Q: The target is a ribonuclease inhibitor-like protein from Sardina pilchardus.

Target sequence: MVLIYQGTLLAECKLSEKSCGIVAAVLQSPNSLIELDLSHNDLGDSGVHLLSKGLSSPCCKLQTLRLSNCDISNEGYVCLALALMLNPSCVKELDVNNNHPGKSAQKLLSATLEDPHRKAEALQLAECKLSEKSFGIVAAVLQSPNCMIELDLSHNDLGDSGVQLLSKGLSSPHCKLQTLSFL

Starting minibinder: EKYKIIFPRFEGDEEVEFQAGPNVTVRFTRKKDDNTISLVIKNGDDTKYYTFPATHEHIGLVFLIVYEELKKQ

Predicted starting complex, target first:
């Protein structure tokens, strides 16, 4: 059972990836949630990707999010950072302790949280094992007001699907990208 | 090695040439007066020419064209 309240504790509830989809749907609808604790649930990067759709919604008013010990790695950290760029006014406090990020993904998320405007001019995402889902979020950032002039996606398996998603982002009037590294 | 694209900026007369990959050279030429971008892609001995309106909506197409040429490597 997934219950979401204003200031709600859902830690150690044996929540799964499917539960993240339900949480994301609530965050995408009008809600009063200010604080959410999902710690100690095996969400994985797939669950965090679903949650990120909710976090990026203008309906999401969360100020505190706890994801301690949720089996999150590189791609999950990237998804979180990108979602926070899409919705800069949410999640002023984020706990991701006891997870498994690489150093690059950890630096990206920390820098995003520390920037009060969450406007990066360069994104270094090389060798992050990004999937098609992550390239969709990258494209969404390019299609929103942004300051990005350099993007490094090298050594991630773009595939034809990822290229099509990036093509849409690149054609946005908001896209100010001057250099794209890939393959 | 990283593969890359440098995008045209559409702010006046410009000419940009870069190595997009080991055997792929890309050259953009923009003339302010006719508002078009000329794209020349050399892939080894094969040369291809394209002309576009100088608008942001064609940037995604430029990326796709360069990506497809790099796949031939």
């Amino acid at each position: 059972m997934v219950l979401i309240y204003q200031g709600t504790l859902l830690a150690e509830c044996k929540l799964s990836e499917k539960s993240c989809g339900i949480v994301a749907a609530v965050l995408q609808s009008p809600n009063s949630l200010i604080e959410l604790d999902l710690s100690h649930n095996d969400l994985g990067d797939s669950g965090v990707h679903l949650l990120s759709k909710g976090l990026s919604s203008p309906c999401c008013k969360l100020q505190t999010l706890r994801l301690s010990n949720c089996d999150i790695s590189n791609e999950g950290y990237v998804c979180l950072a990108l979602a926070l760029m899409l919705n800069p006014s949410c999640v002023k406090e984020l706990d991701v302790n006891n997870n498994h990020p690489g150093k690059s993904a950890q630096k990206l998320l920390s820098a995003t949280l520390e920037d009060p405007h969450r406007k990066a001019e360069a994104l270094q995402l090389a060798e992050c094992k990004l999937s098609e889902k992550s390239f969709g979020i990258v494209a969404a950032v390019l299609q929103s007001p942004n300051c990005m002039i350099e993007l490094d996606l090298s050594h991630n398996d773009l595939g034809d699907s990822g290229v099509q998603l990036l093509s849409k982002g690149l054609s946005s009037p908001h896209c100010k990208l001057q250099t794209l590294s890939f393959l | 090695e990283k593969y890359k694209i440098i995008f045209p900026r559409f702010e006046g007369d410009e000419e940009v040439e870069f190595q997009a990959g080991p055997n792929v050279t890309v050259r953009f030429t923009r003339k302010k007066d006719d508002n078009t971008i000329s794209l020349v892609i050399k892939n080894g001995d094969d040369t291809k020419y394209y002309t576009f309106p100088a608008t942001h909506e064609h940037i995604g197409l430029v990326f796709l064209i360069v990506y497809e040429e790099l796949k031939k490597q």

A: All structures and binding effects here are computed predictions, not experimental measurements.

Q: The first step swaps F to V at position 63 in the binder's helix, where the ring touches target V163, L166, S167, L170, L180 and F182. What happens?

A: It ranks worse than the start. Valine reaches only target L170, L180 and F182, and binder Y3 loses its backbone hydrogen bond to target F182. Valine is probably too small for this largely hydrophobic patch.

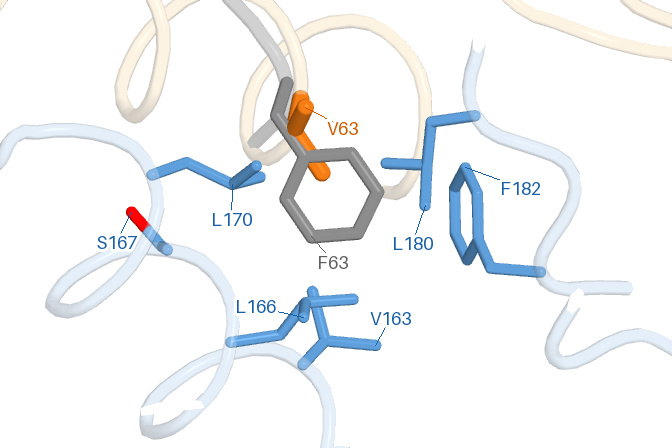
F to V at position 63 near target V163, L170 and F182, with the old side chain gray, the new one orange and target residues blue. Throughout, dashed lines are the polar contacts of just the one model drawn; the discussion ignores those that don't recur across predictions.

Q: What about K to R at position 2, in the binder's first strand? The lysine touches target S154 and forms a salt bridge with target D152.

A: The ranking hardly moves, so the start remains the current lead. Arginine holds no steady target contact, which suggests the salt bridge contributes little.

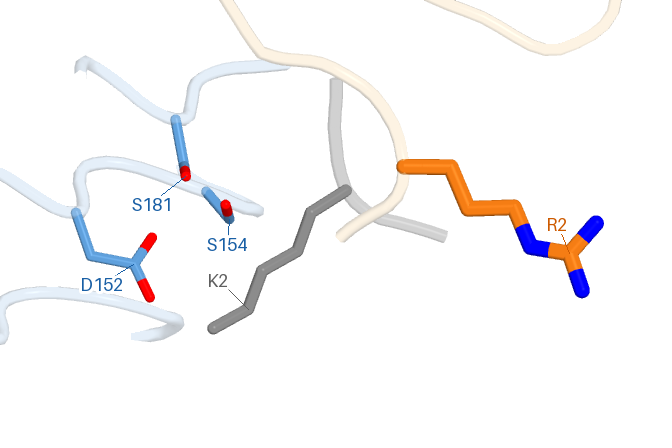
K to R at position 2, beside target D152 and S154.

Q: Next come E to K at position 1 and L to M at position 64. Binder E1 has no lasting target contact, while L64, in the helix, meets target S167.

A: The calculation shows no clear preference, and neither swap is kept. Lysine grazes target L183, and methionine, hydrophobic like leucine, still meets target S167.

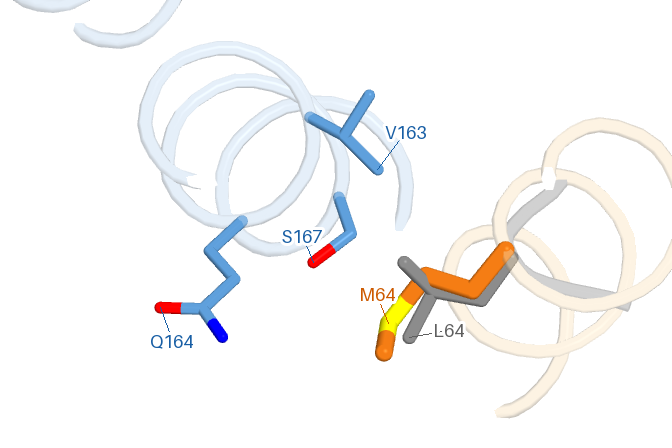
L to M at position 64, near target V163, Q164 and S167.

Q: How do K to N at position 2 and I to E at position 5 fare? Binder K2 meets target D152 and S154; I5 touches target F182 and pairs its backbone with target L180.

A: They bring a large predicted loss. Asparagine makes no steady contact, while glutamate keeps the isoleucine's partners. A charge against the ring of target F182 is a plausible cause, though neither swap is isolated.

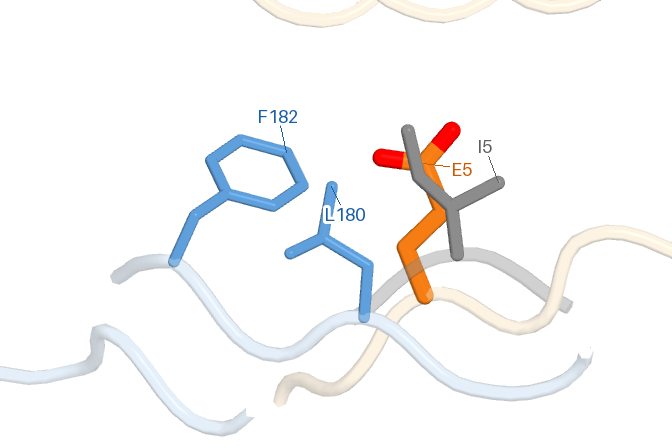
I to E at position 5, with target L180 and F182.

Q: And F to K at position 7 with Y to H at position 67? Binder F7, in a loop, touches target L170, L177, Q178 and L180. Y67, in the helix, touches target V163 and F182 and hydrogen-bonds to target D160.

A: This ranks far worse, and no reliable bound arrangement emerges, so new contacts cannot be described. Replacing both rings with more polar groups probably removes too much hydrophobic surface.

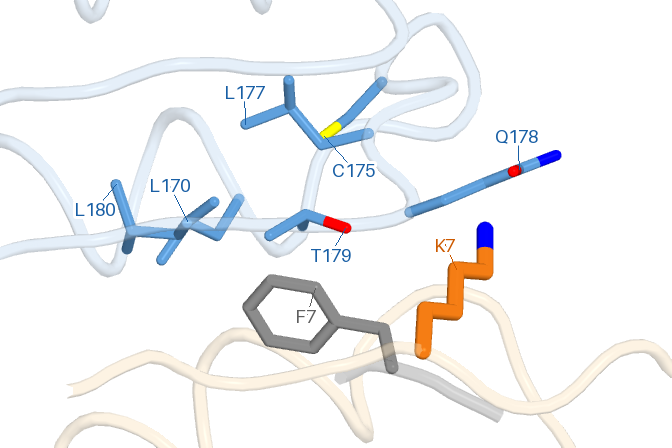
F to K at position 7, near target L170, L177, Q178 and L180.

Q: Suppose K to R at position 2 comes with H to S at position 56. Binder K2 meets target D152 and S154, and loop residue H56 rests against target P173.

A: The result is expected to be a weaker binder. Arginine only skims the target, while serine hydrogen-bonds to the backbone of target S171. Since arginine alone is neutral, losing the histidine's contact with target P173 is the likelier cost.

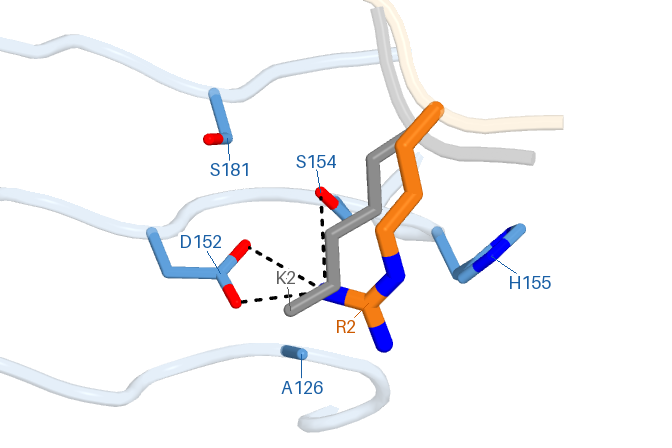
K to R at position 2, with target D152, S154 and H155.

Q: What of K to I at position 2 and F to Y at position 7? The lysine meets target D152 and S154, the phenylalanine target L170, L177, Q178 and L180.

A: They rank about level with the current lead and are not carried forward. Isoleucine has no steady contact, and tyrosine retains only target Q178, including their backbone hydrogen bond. New contacts from binder H56 to target S171 and S172 may compensate.

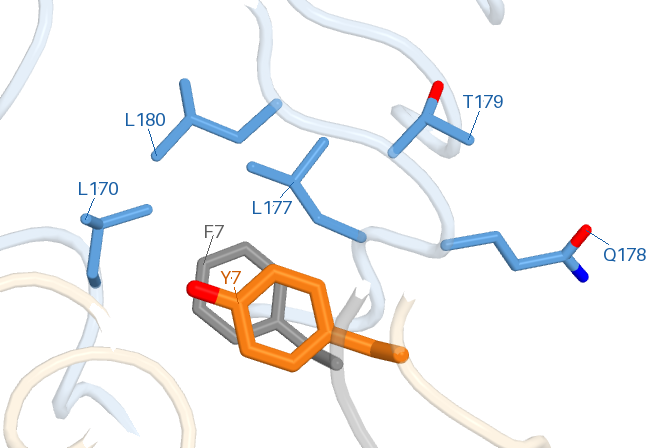
F to Y at position 7, among target L170, L177, Q178 and L180.

Q: What does E to P at position 1 do? That terminal glutamate has no lasting partner on the target.

A: It gives a predicted gain and becomes the current lead. Proline lies against target S181, and binder Y3 and K4 gain contacts with target F182 and T179 respectively, although the salt bridge to target D152 disappears. The rigid ring may help settle the start of the strand.

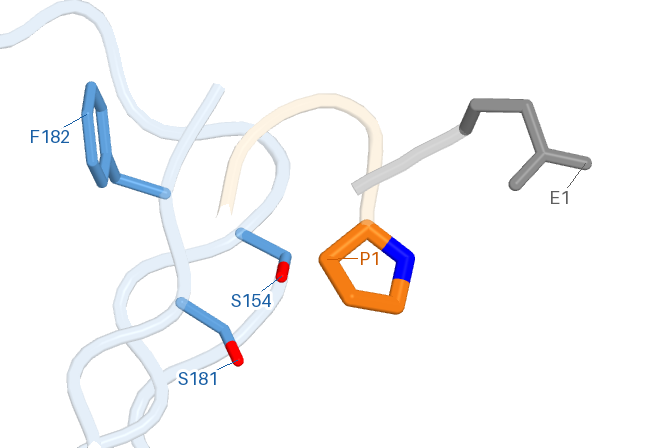
E to P at position 1 near target S154, S181 and F182, with the old binder laid onto the new pose.

Q: Then take Y to P at position 3 and L to I at position 70. Binder Y3 touches target F182 and L183 and pairs its backbone with the former; L70, in the helix, also touches target F182.

A: The calculation disfavors the pair. Isoleucine reaches both target residues, but proline keeps only target L183. Proline lacks a backbone amide hydrogen, so broken strand pairing is a likely contributor.

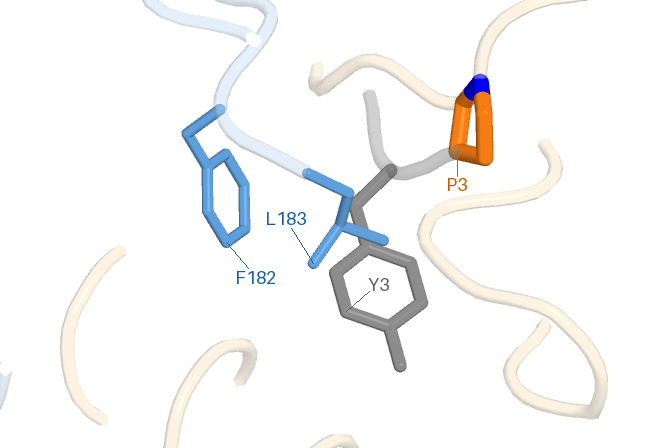
Y to P at position 3, beside target F182 and L183.

Q: How about R to K at position 9 and P to E at position 22, both in loops? Binder R9 leans on target Q178, and P22 has no steady target contact.

A: This ranks better, and both swaps join P1 in the current lead. Lysine just brushes target Q178, and glutamate finds no lasting partner. Elsewhere, binder K2, F7 and I59 gain target L183, T179 and C175 respectively. The swapped residues' own contacts do not explain the gain, and neither can be credited alone.

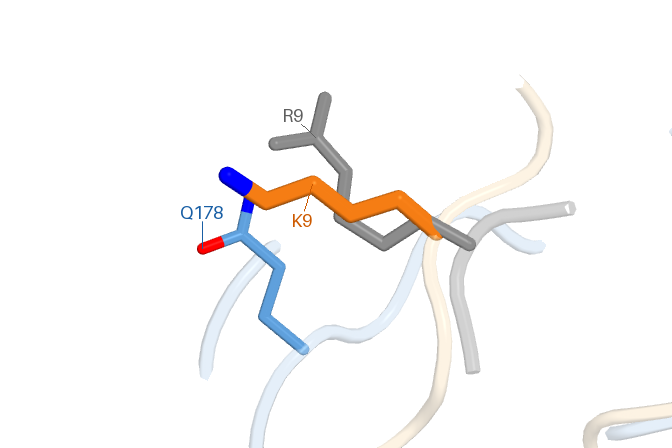
R to K at position 9, next to target Q178.

Q: What follows from K to Q at position 9 and E to N at position 57? Binder K9 brushes target Q178, and E57, in the helix, grazes target S171.

A: A large predicted loss follows. Both new residues sit more fully against those same partners, but binder F7 loses target T179 and binder Y67 loses target F182. Each swap removes a charge, which may matter, but the contacts leave the size of the loss unexplained.

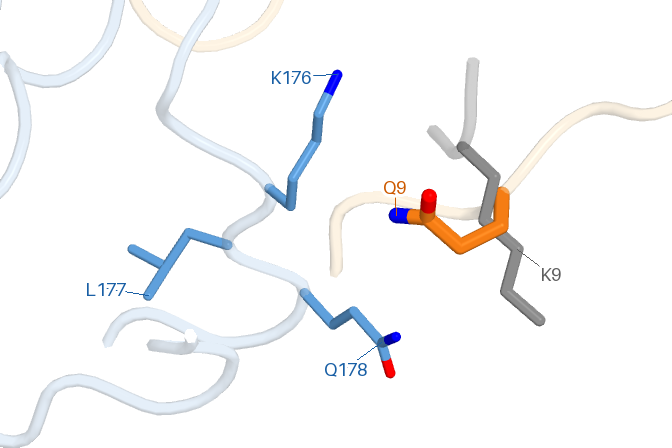
K to Q at position 9, near target K176, L177 and Q178.

Q: Consider K to I at position 2 with I to S at position 6. Binder K2 now touches target L183, while I6 lightly meets target Q178 and T179.

A: The design ranks far worse. Isoleucine contacts target S154 and H155, serine grazes target Q178, and binder P1, F7 and Y67 lose contacts. Serine favors strands less than isoleucine does and may loosen this one, though its effect is not isolated.

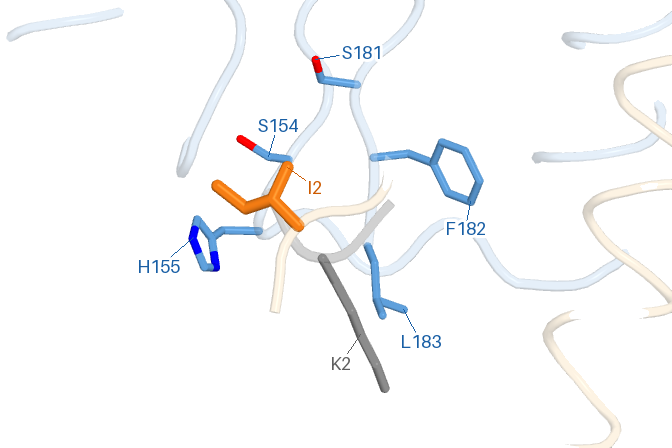
K to I at position 2, with target S154, H155 and L183.

Q: And Y to T at position 3 with L to F at position 64? The tyrosine lies against target F182 and L183, the leucine against target S167.

A: That is expected to be a much weaker binder. Threonine keeps target F182, backbone bond included, but loses target L183, and phenylalanine only skims target V163 and S167. The missing tyrosine ring, a poor fit for the bulkier helix residue, or both could be responsible.

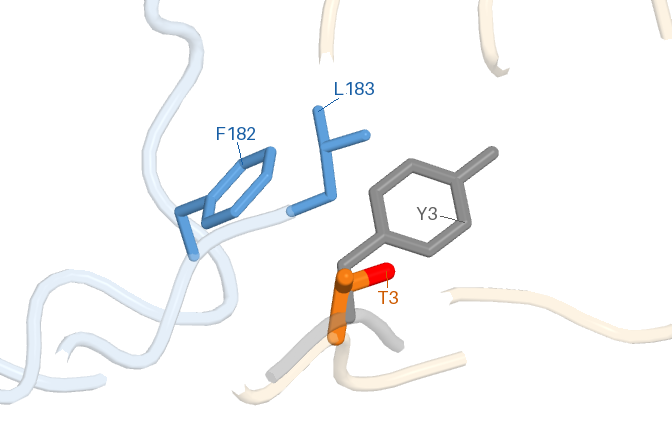
Y to T at position 3, near target F182 and L183.

Q: What about K to R at position 4, a strand residue in light contact with target L180 and S181?

A: The prediction is essentially unchanged, so lysine stays. Arginine keeps the charge and only brushes target T179, L180 and S181, apparently adding little.

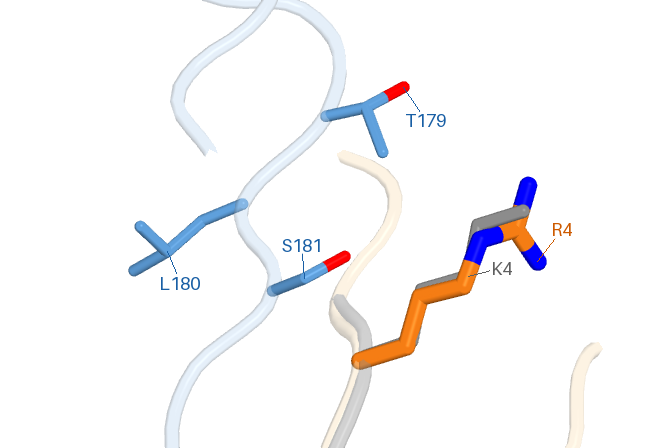
K to R at position 4, alongside target T179, L180 and S181.

Q: Another step combines I to Y at position 6 and I to L at position 59. Binder I6 grazes target Q178 and T179; I59, in the helix, touches target L170, C175 and K176.

A: The combination ranks worse. Tyrosine rests on target T179, but leucine retains only target L170. Isoleucine's branching may suit either site better, and the step cannot separate them.

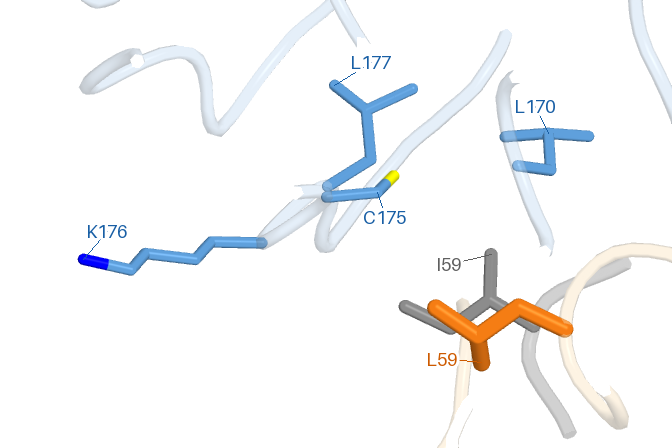
I to L at position 59, near target L170, C175 and K176.

Q: How do Y to L at position 3 and Y to F at position 67 compare? Binder Y3 touches target F182 and L183, and Y67 touches target V163 and F182.

A: They are strongly disfavored by the calculation. Leucine keeps the backbone bond and target L183 but no longer lies against target F182, while phenylalanine keeps its predecessor's partners. Binder P1 loses target S181, as in every step that replaces Y3, so that tyrosine may help position the strand. The lost hydroxyl at position 67 could also matter.

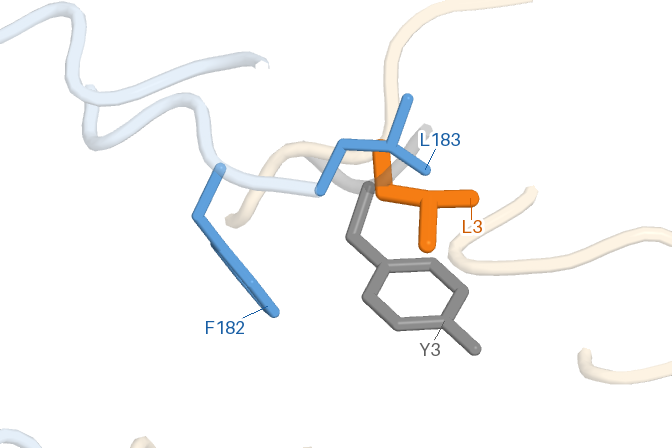
Y to L at position 3, with target F182 and L183.

Q: What happens with Y to F at position 50, in the binder's fifth strand, where tyrosine has no steady target contact?

A: It ranks about the same and is not kept. Phenylalanine makes no lasting contact either, so this hydroxyl seems dispensable.

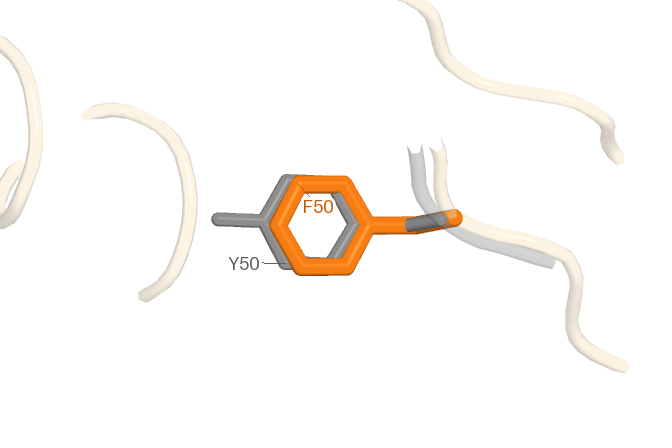
Y to F at position 50, with no target residue close enough to draw.

Q: Which design ranks best overall?

A: It is the one with E to P at position 1, R to K at position 9 and P to E at position 22. It ranks far better than the start, and its interface is predicted with confidence.

Final sequence: PKYKIIFPKFEGDEEVEFQAGENVTVRFTRKKDDNTISLVIKNGDDTKYYTFPATHEHIGLVFLIVYEELKKQ

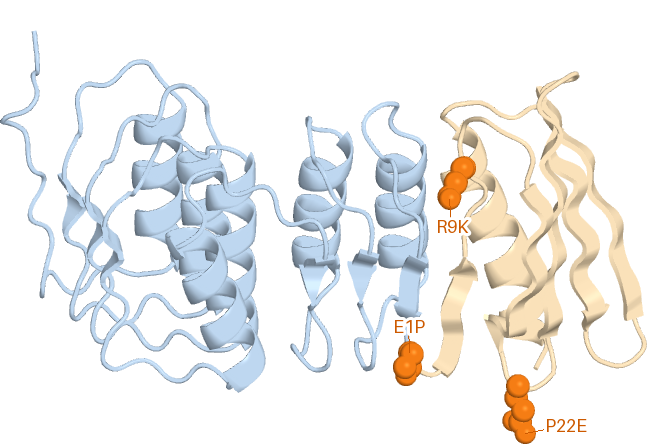
The whole final complex, with the target pale blue, the binder pale orange and side chains that differ from the start as orange spheres.

Q: What does this target want from a binder?

A: The predictions favor a strand and a helix sharing a hydrophobic surface. Binder Y3, I5 and F7 pair their backbones with target F182, L180 and Q178. The preferred side chains appear to be tyrosine at 3, hydrophobic residues at 5 and 6, and an aromatic ring at 7, with proline at 1 against target S181.

On the helix, they favor a large ring at binder position 63, spanning the target's helix and strand. Around it, binder I59 meets target L170, C175 and K176, binder Y67 covers target V163 and F182, and leucine or methionine serves at 64. Nearby, binder H56 rests on target P173. Lysine at 9 and glutamate at 22 are favored together, for unclear reasons, while the salt bridge to target D152 looks optional.

The predictions argue against shrinking position 63. Less certainly, because the evidence comes from paired swaps, they also discourage replacing binder Y3 or H56, putting charge at 5 or 7 or serine at 6, and removing the charges at 9 and 57 together.